# Fitting a helical minibinder to the copper chaperone GriE

A surface that mixes methionines and aromatic rings with histidines and acidic groups poses an awkward chemical problem. A binder has to cover the greasy parts without stranding polar groups that would otherwise bond to water. Our target, the copper chaperone GriE from *Streptomyces griseus* subsp. *griseus*, presents such a surface across its strands and neighbouring loops.

The target sequence: AAAPAKATGRGREHTERYLGRSIRVAAPADGGGVFIDGRPLHIMKFADDAYLSSMCHYEMAPTPLHAARRAVEELRGAALQPSTHGTHVTHL

The starting minibinder, 92 residues long: MSREEKEEIFDTFMESFDKIKEIASKIYEDPEKSKEKIRKYFKNMIRMLRALGLKDQLKLMKKLFSEAEKDFSVKKFKKNKKEIKKEFEKIL

Computed backbone of the complex, before any changes:
């Protein structure tokens, strides 16, 4: 079953298991990066409610956590590959 | 935008068209599902261009989306990719 969508605390790190994968969203103070099974997921931030992950180019997510869950679904069991464009959130 | 950010955006659009072409190549298996997925890619690209303020690219993408509703072929999307690539090269 999917984990609850809402983060547990403002300004704190969030961790969960989703579809057998470990998702970590770093605290905003630490850059707000997203990690799947310890590997960074590259995300483009277009607005406070619009994030696009390297794993899903047909739908923007409203939060980094939502983007992470969608990326896990798109991986379909494959390991996350290193990004050639960096390992963190790109703020646009 | 930095050069790296521009390259990231460019690669995202090129990958999106590669996925669109892949979906179109198998459209006979489930035409309505394939068309809906292709529309999602176009709608997301339009949302990205609007958020980035890329007016010329947005105008072209809207035209390409309108034309796609009439022709969901690999050949058409291959041409579309070339057209948008040329337009993006103006800002790289």
């Amino acid at each position: 079953a999917a984990a609850p969508a809402k983060a547990t605390g403002r300004g704190r790190e969030h961790t969960e298991r989703y579809l057998g994968r470990s998702i970590r969203v770093a605290a905003p103070a630490d850059g707000g990066g997203v990690f799947i099974d310890g590997r960074p997921l590259h995300i483009m931030k277009f607005a406070d409610d619009a994030y696009l992950s390297s794993m899903c180019h047909y739908e923007m997510a409203p939060t980094p956590l939502h983007a992470a869950r969608r990326a896990v679904e798109e991986l379909r069991g494959a390991a996350l590959q290193p990004s050639t464009h960096g390992t963190h959130v790109t703020h646009l | 935008m930095s050069r790296e950010e521009k390259e990231e955006i460019f690669d995202t659009f090129m990958e999106s068209f590669d996925k669109i072409k892949e979906i179109a190549s198998k459209i006979y298996e489930d035409p309505e599902k394939s068309k809906e997925k292709i529309r999602k890619y176009f709608k997301n690209m339009i949302r990205m261009l609007r958020a980035l303020g890329l007016k010329d690219q947005l105008k072209l993408m809207k035209k390409l989306f309108s034309e796609a509703e009439k022709d969901f072929s690999v050949k058409k999307f291959k041409k579309n990719k070339k057209e948008i690539k040329k337009e993006f090269e103006k800002i790289l």

Every structure and effect described here is predicted, and none rests on a binding measurement.

The binder meets the site with its first two helices. Each candidate is made from, and compared with, the best design so far, called the incumbent.

## 1. E8L/D11Y/N44I

On binder helix 1, E8 hydrogen-bonds to target H42 and T90, and D11 to target H85. On helix 2, N44 bonds to the target backbone at H57 and M60.

Predicted binding is reduced. The binder shifts, bringing L8 against target M44, L52 and Y58, Y11 against Y58, and I44 against M60. Losing three polar anchors probably lets it slide, though no single edit can be blamed.

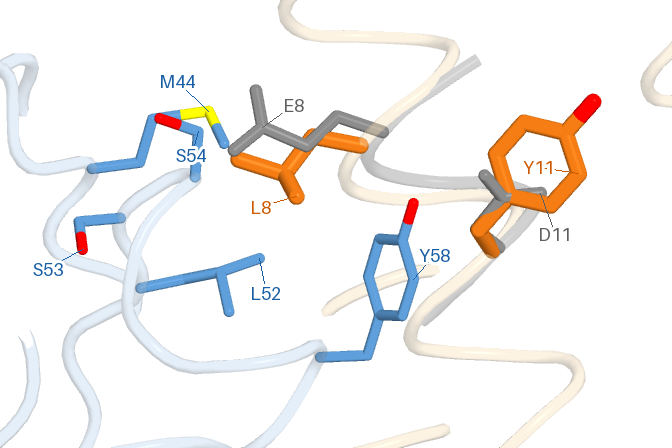
E8L and D11Y near target M44, L52 and Y58, with the old binder overlaid on the new pose, old side chains gray, new ones orange and target residues blue. Dashes in these pictures mark polar contacts in a single prediction; the discussion ignores those that don't recur across predictions.

## 2. E5Q/D11S/R47M

Binder E5 rests on target L92, D11 bonds to target H85, and R47 lies against target M60.

This candidate is expected to be a far weaker binder. It has no reliable modelled position, so contacts cannot tell us which edit matters.

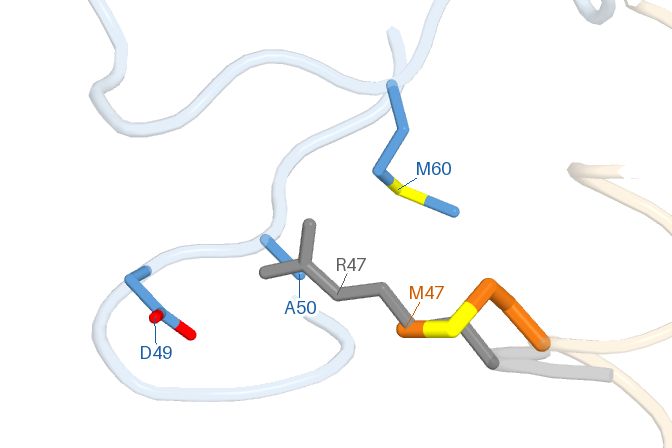
R47M beside target D49, A50 and M60.

## 3. E5W/K37V/A51I

Binder E5, K37 and A51 touch target L92, Y58 and F46, respectively.

Together, the edits are predicted to be harmless, and the incumbent stays. W5 spreads over target M44, F46, T90 and L92, and I51 reaches M60 as well as F46, but V37 lets go of Y58. Gains and losses may simply cancel.

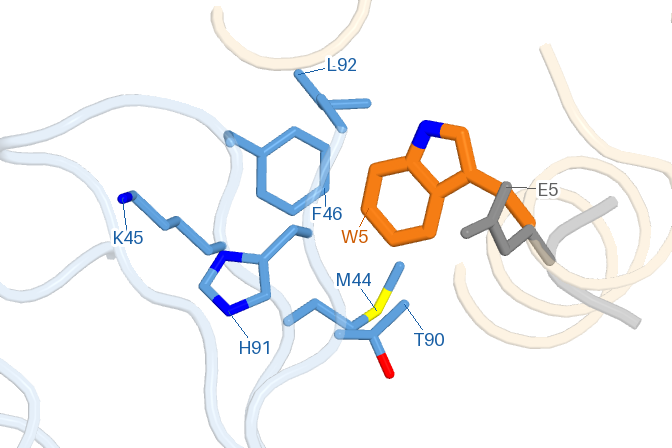
E5W among target M44, F46, T90 and L92.

## 4. N44W

Besides its two backbone hydrogen bonds, binder N44 sits against target Y58 and E59.

Tryptophan is predicted to be severely damaging, and no dependable pose emerges. Its double ring is probably too large for a position so close to the target loop.

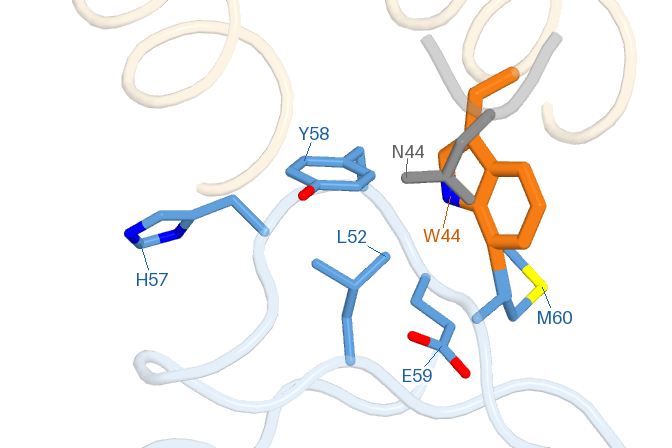
N44W beside target L52 and the loop from H57 to M60.

## 5. M48D

M48, on binder helix 2, nestles among target F46, L52 and M60.

The edit is expected to reduce affinity sharply, and the binder's placement becomes uncertain. A likely reason is the cost of stripping water from a carboxylate among hydrophobic side chains that cannot compensate its charge.

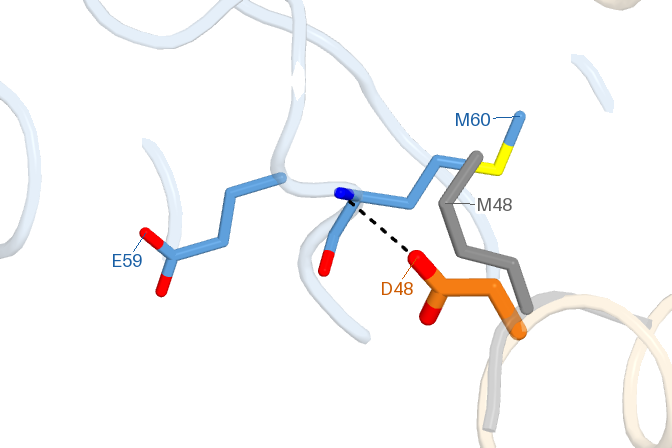
M48D near target E59 and M60, with the old binder overlaid on the new pose.

## 6. E8F/E15T/K40Y

Binder E8 bonds to target H42 and T90, while E15 leans on target H57 and K40 on target Y58.

Predicted binding is greatly reduced, leaving no trustworthy complex to inspect. Phenylalanine cannot replace the glutamate's hydrogen bonds, which may contribute, but the other edits are suspects too.

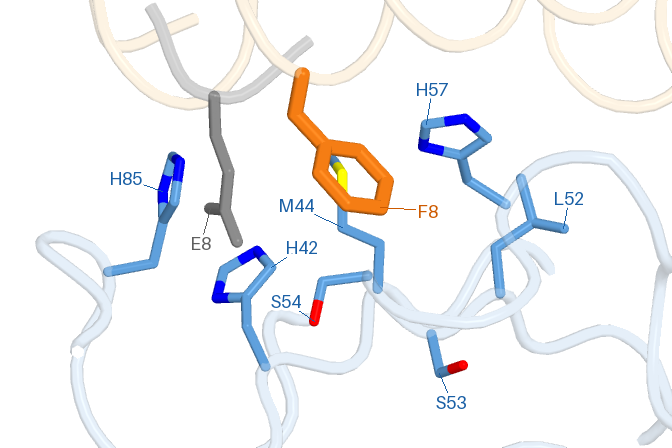
E8F among target H42, M44, H57 and H85.

## 7. T12L

T12, on binder helix 1, contacts target M44 and H57.

Leucine is predicted to be harmful here. It reaches target L52 as well, but binder E8 loses target M44, and binder N44 loses its contact with E59 and its bond to the M60 backbone. In this background, the larger side chain may unsettle its neighbours more than the added packing repays.

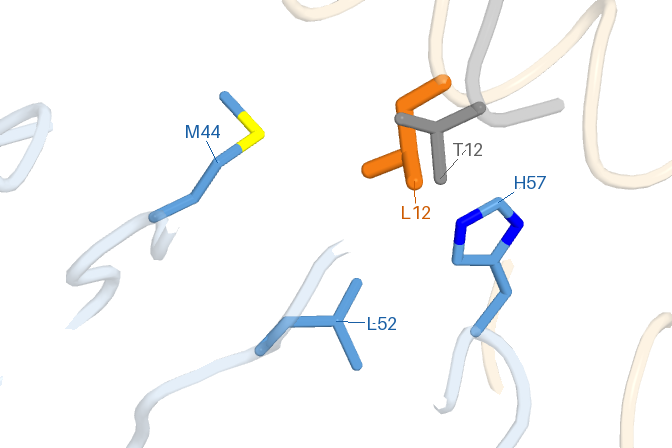
T12L against target M44, L52 and H57.

## 8. T12L/K19E/M48I

Binder T12 touches target M44 and H57, K19 has no lasting partner, and M48 meets target F46, L52 and M60.

Predicted binding is improved, and all three edits pass into the new incumbent. L12 again adds target L52, E19 hydrogen-bonds to target H57, and I48 keeps F46 and M60 while giving up L52. Since T12L alone fares worse, the gain presumably needs one or both companions. The new bond may help, or the shorter isoleucine may leave room for the leucine.

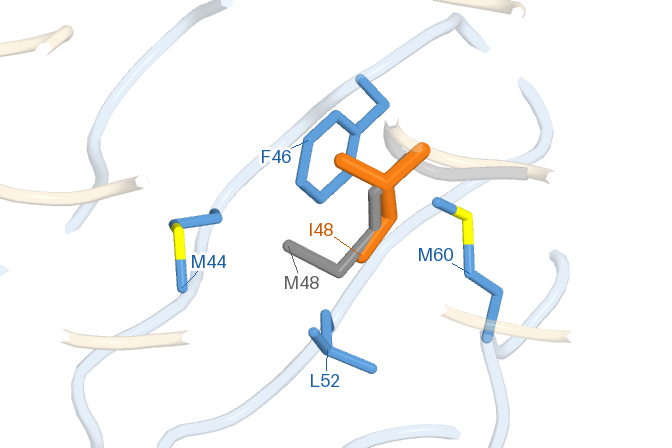
M48I among target M44, F46, L52 and M60.

## 9. S16W/E19L/R47F

Binder S16 only grazes target H57, E19 bonds to that histidine, and R47 rests on target M60.

The combination is predicted to be very harmful, with no convincing bound arrangement. Crowding H57 while removing its polar partner is a plausible cause, although R47F could also be responsible.

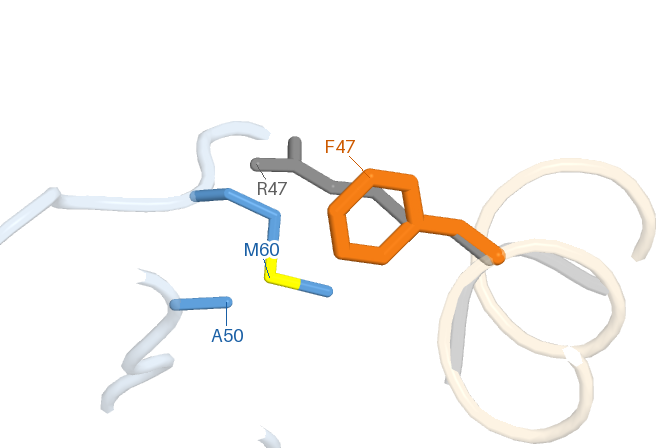
R47F near target A50 and M60, with the old binder overlaid on the new pose.

## 10. L12V

Binder L12 spans target M44, L52 and H57.

Valine is predicted to be tolerated, with no real gain, so leucine stays. V12 falls short of target L52 and binder D11 loses its bond to H85, but binder N44 regains its bond to the M60 backbone. The trade appears roughly even.

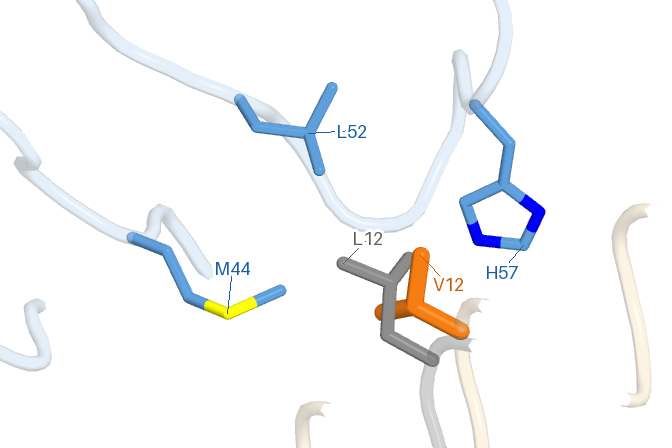
L12V beside target M44, L52 and H57.

## 11. E5S

Binder E5 lies against L92, the last residue of the target chain.

Predicted binding is essentially unchanged, and the edit is not kept. Serine merely brushes target H91 and L92, suggesting that this peripheral contact contributes little.

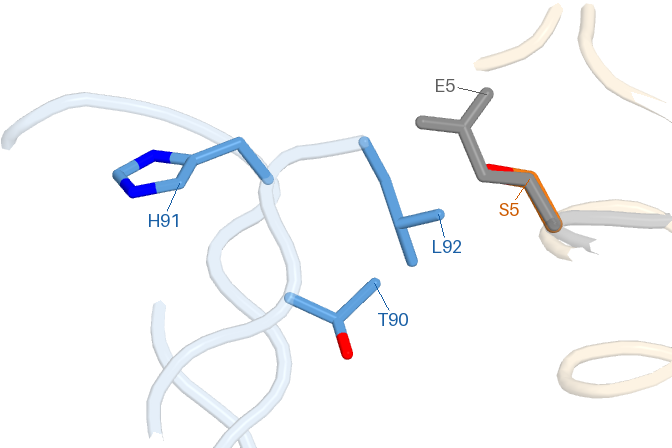
E5S near target T90, H91 and L92.

## 12. E15W

Binder E15 sits alongside target H57.

This edit is predicted to be harmless but no real help, so the incumbent stands. W15 contacts the same histidine, while binder E8 changes some partners and D11 loses its bond to target H85. The large ring apparently finds nothing extra to cover.

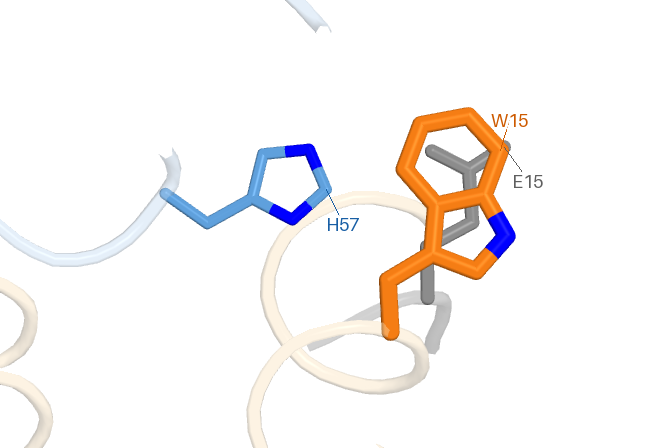
E15W next to target H57.

## 13. S16R/K37L/F72W

Binder S16 skims target H57. K37 touches target Y58 and lies near the like charge of target R76, while F72, in a binder loop, has no regular contact with GriE.

The candidate is expected to be a much weaker binder. R16 lies on H57 and bonds to its backbone, L37 keeps Y58, and W72 stays off the interface. However, binder E8, D11 and L12 lose contacts with target H42, H85 and M44, respectively. Bulk at position 16 may disturb helix 1, which would also fit candidate 9, but neither candidate isolates it.

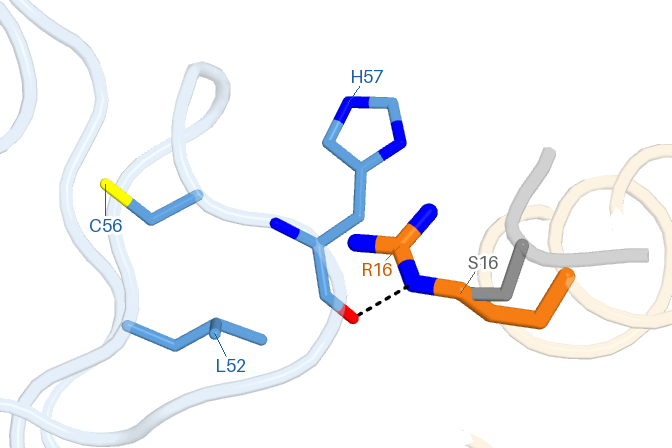
S16R beside target L52, C56 and H57.

## 14. Y41F

Y41, on binder helix 2, touches target H57 and Y58. The edit removes only its hydroxyl.

That small change is predicted to be highly damaging. F41 keeps Y58 but loses H57, and binder E8 moves from target H42 and M44 to H88. The hydroxyl may help seat the binder, though it has no modelled hydrogen bond to the target, and the contacts do not fully explain so large an effect.

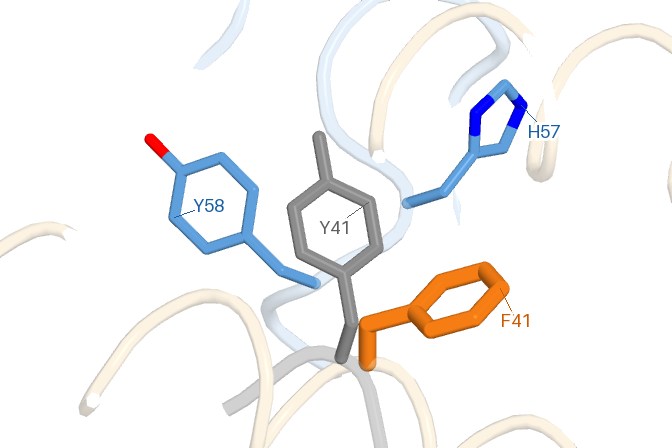
Y41F against target H57 and Y58.

## 15. A51I

In the incumbent, binder A51 makes no persistent contact with the target.

Isoleucine is predicted to be slightly helpful and is carried forward. It reaches target F46 and M60, probably covering hydrophobic surface that alanine leaves open. In candidate 3, the other edits or the different background may have masked this small benefit.

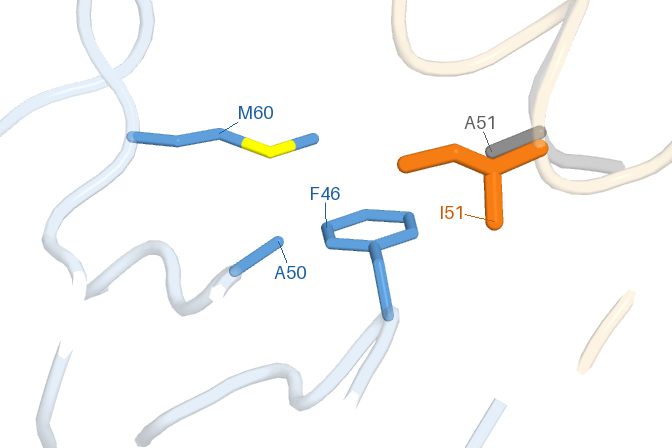
A51I near target F46, A50 and M60.

## 16. K37F/K40I/N44R

All three binder residues touch target Y58. K40 also forms a salt bridge with target E59, and N44 bonds to the H57 backbone.

These edits are expected to reduce affinity greatly. All three replacements still touch Y58, and R44 keeps the backbone bond while reaching target L52 and M60. Binder R47 gains a salt bridge to target D49, but the one to E59 disappears, and helix 1 loses packing against target H42, H85 and L92. The lost charge pair or the bulk of R44 may outweigh the additions.

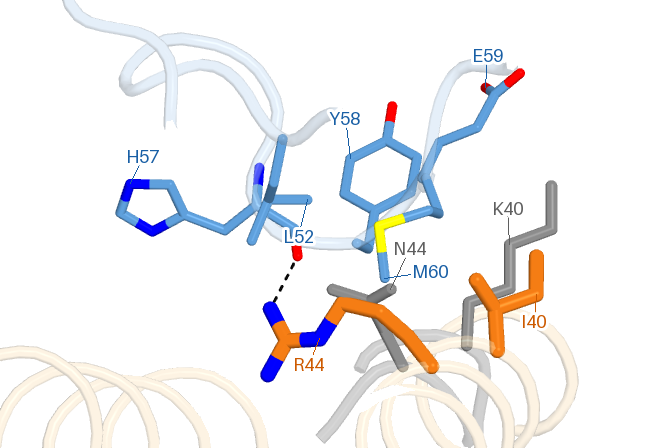
N44R and K40I beside target L52 and the loop from H57 to M60.

## 17. N44V

Binder N44 bonds to the backbone of target H57 and rests against Y58.

Valine is predicted to be slightly advantageous, making this the new incumbent. It gives up the hydrogen bond but fits against target L52, Y58, E59 and M60. Binder R47 pairs with target D49, while E15 loses H57 and I51 loses M60. Compact hydrophobic packing seems to repay the missing bond. The similar isoleucine in candidate 1 comes with two other edits, so its own effect is unknown.

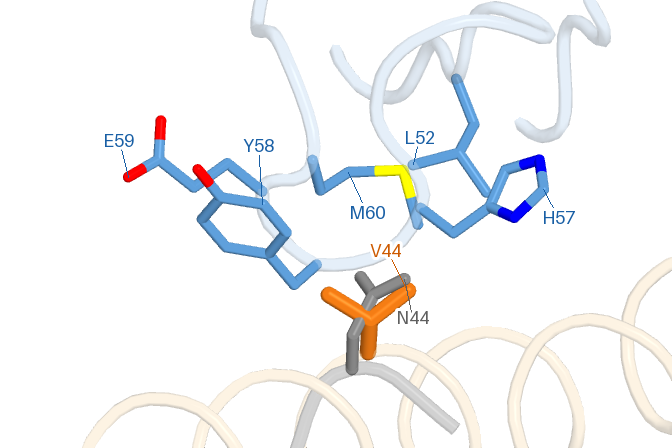
N44V among target L52, Y58, E59 and M60.

## What GriE wants from a binder

The best design overall carries T12L/K19E/N44V/M48I/A51I. Its interface is modelled with confidence, and it is expected to be a far stronger binder than the start.

Its sequence: MSREEKEEIFDLFMESFDEIKEIASKIYEDPEKSKEKIRKYFKVMIRILRILGLKDQLKLMKKLFSEAEKDFSVKKFKKNKKEIKKEFEKIL

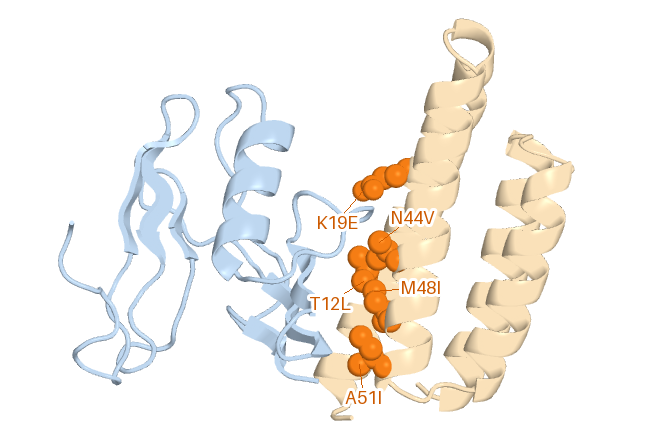
The final complex, with the target pale blue, the binder pale orange and side chains that differ from the start as orange spheres.

The predictions favor a hydrophobic centre of modestly sized side chains over target M44, F46, L52 and M60. On the binder, that means leucine or valine at 12 (in the company of E19 and I48), valine at 44, and isoleucine at 48 and 51, with binder I9 and L52 also covering F46.

Around that centre, they favor polar partners: binder E8 for target H42 and T90, D11 for H85, E19 for H57, K40 for E59, and R47 for D49. None of these is edited alone, so their individual worth is uncertain. The case for keeping tyrosine at binder 41, against target H57 and Y58, is more direct. Binder positions 5 and 15 appear forgiving.

The predictions argue against aspartate at binder 48, tryptophan at 44 and removing the hydroxyl at 41. More tentatively, they disfavor bulk at 16 and replacing several polar rim residues with greasy ones. At this site, they reward side chains that match the available space and its polarity more than side chains that simply touch more of the target.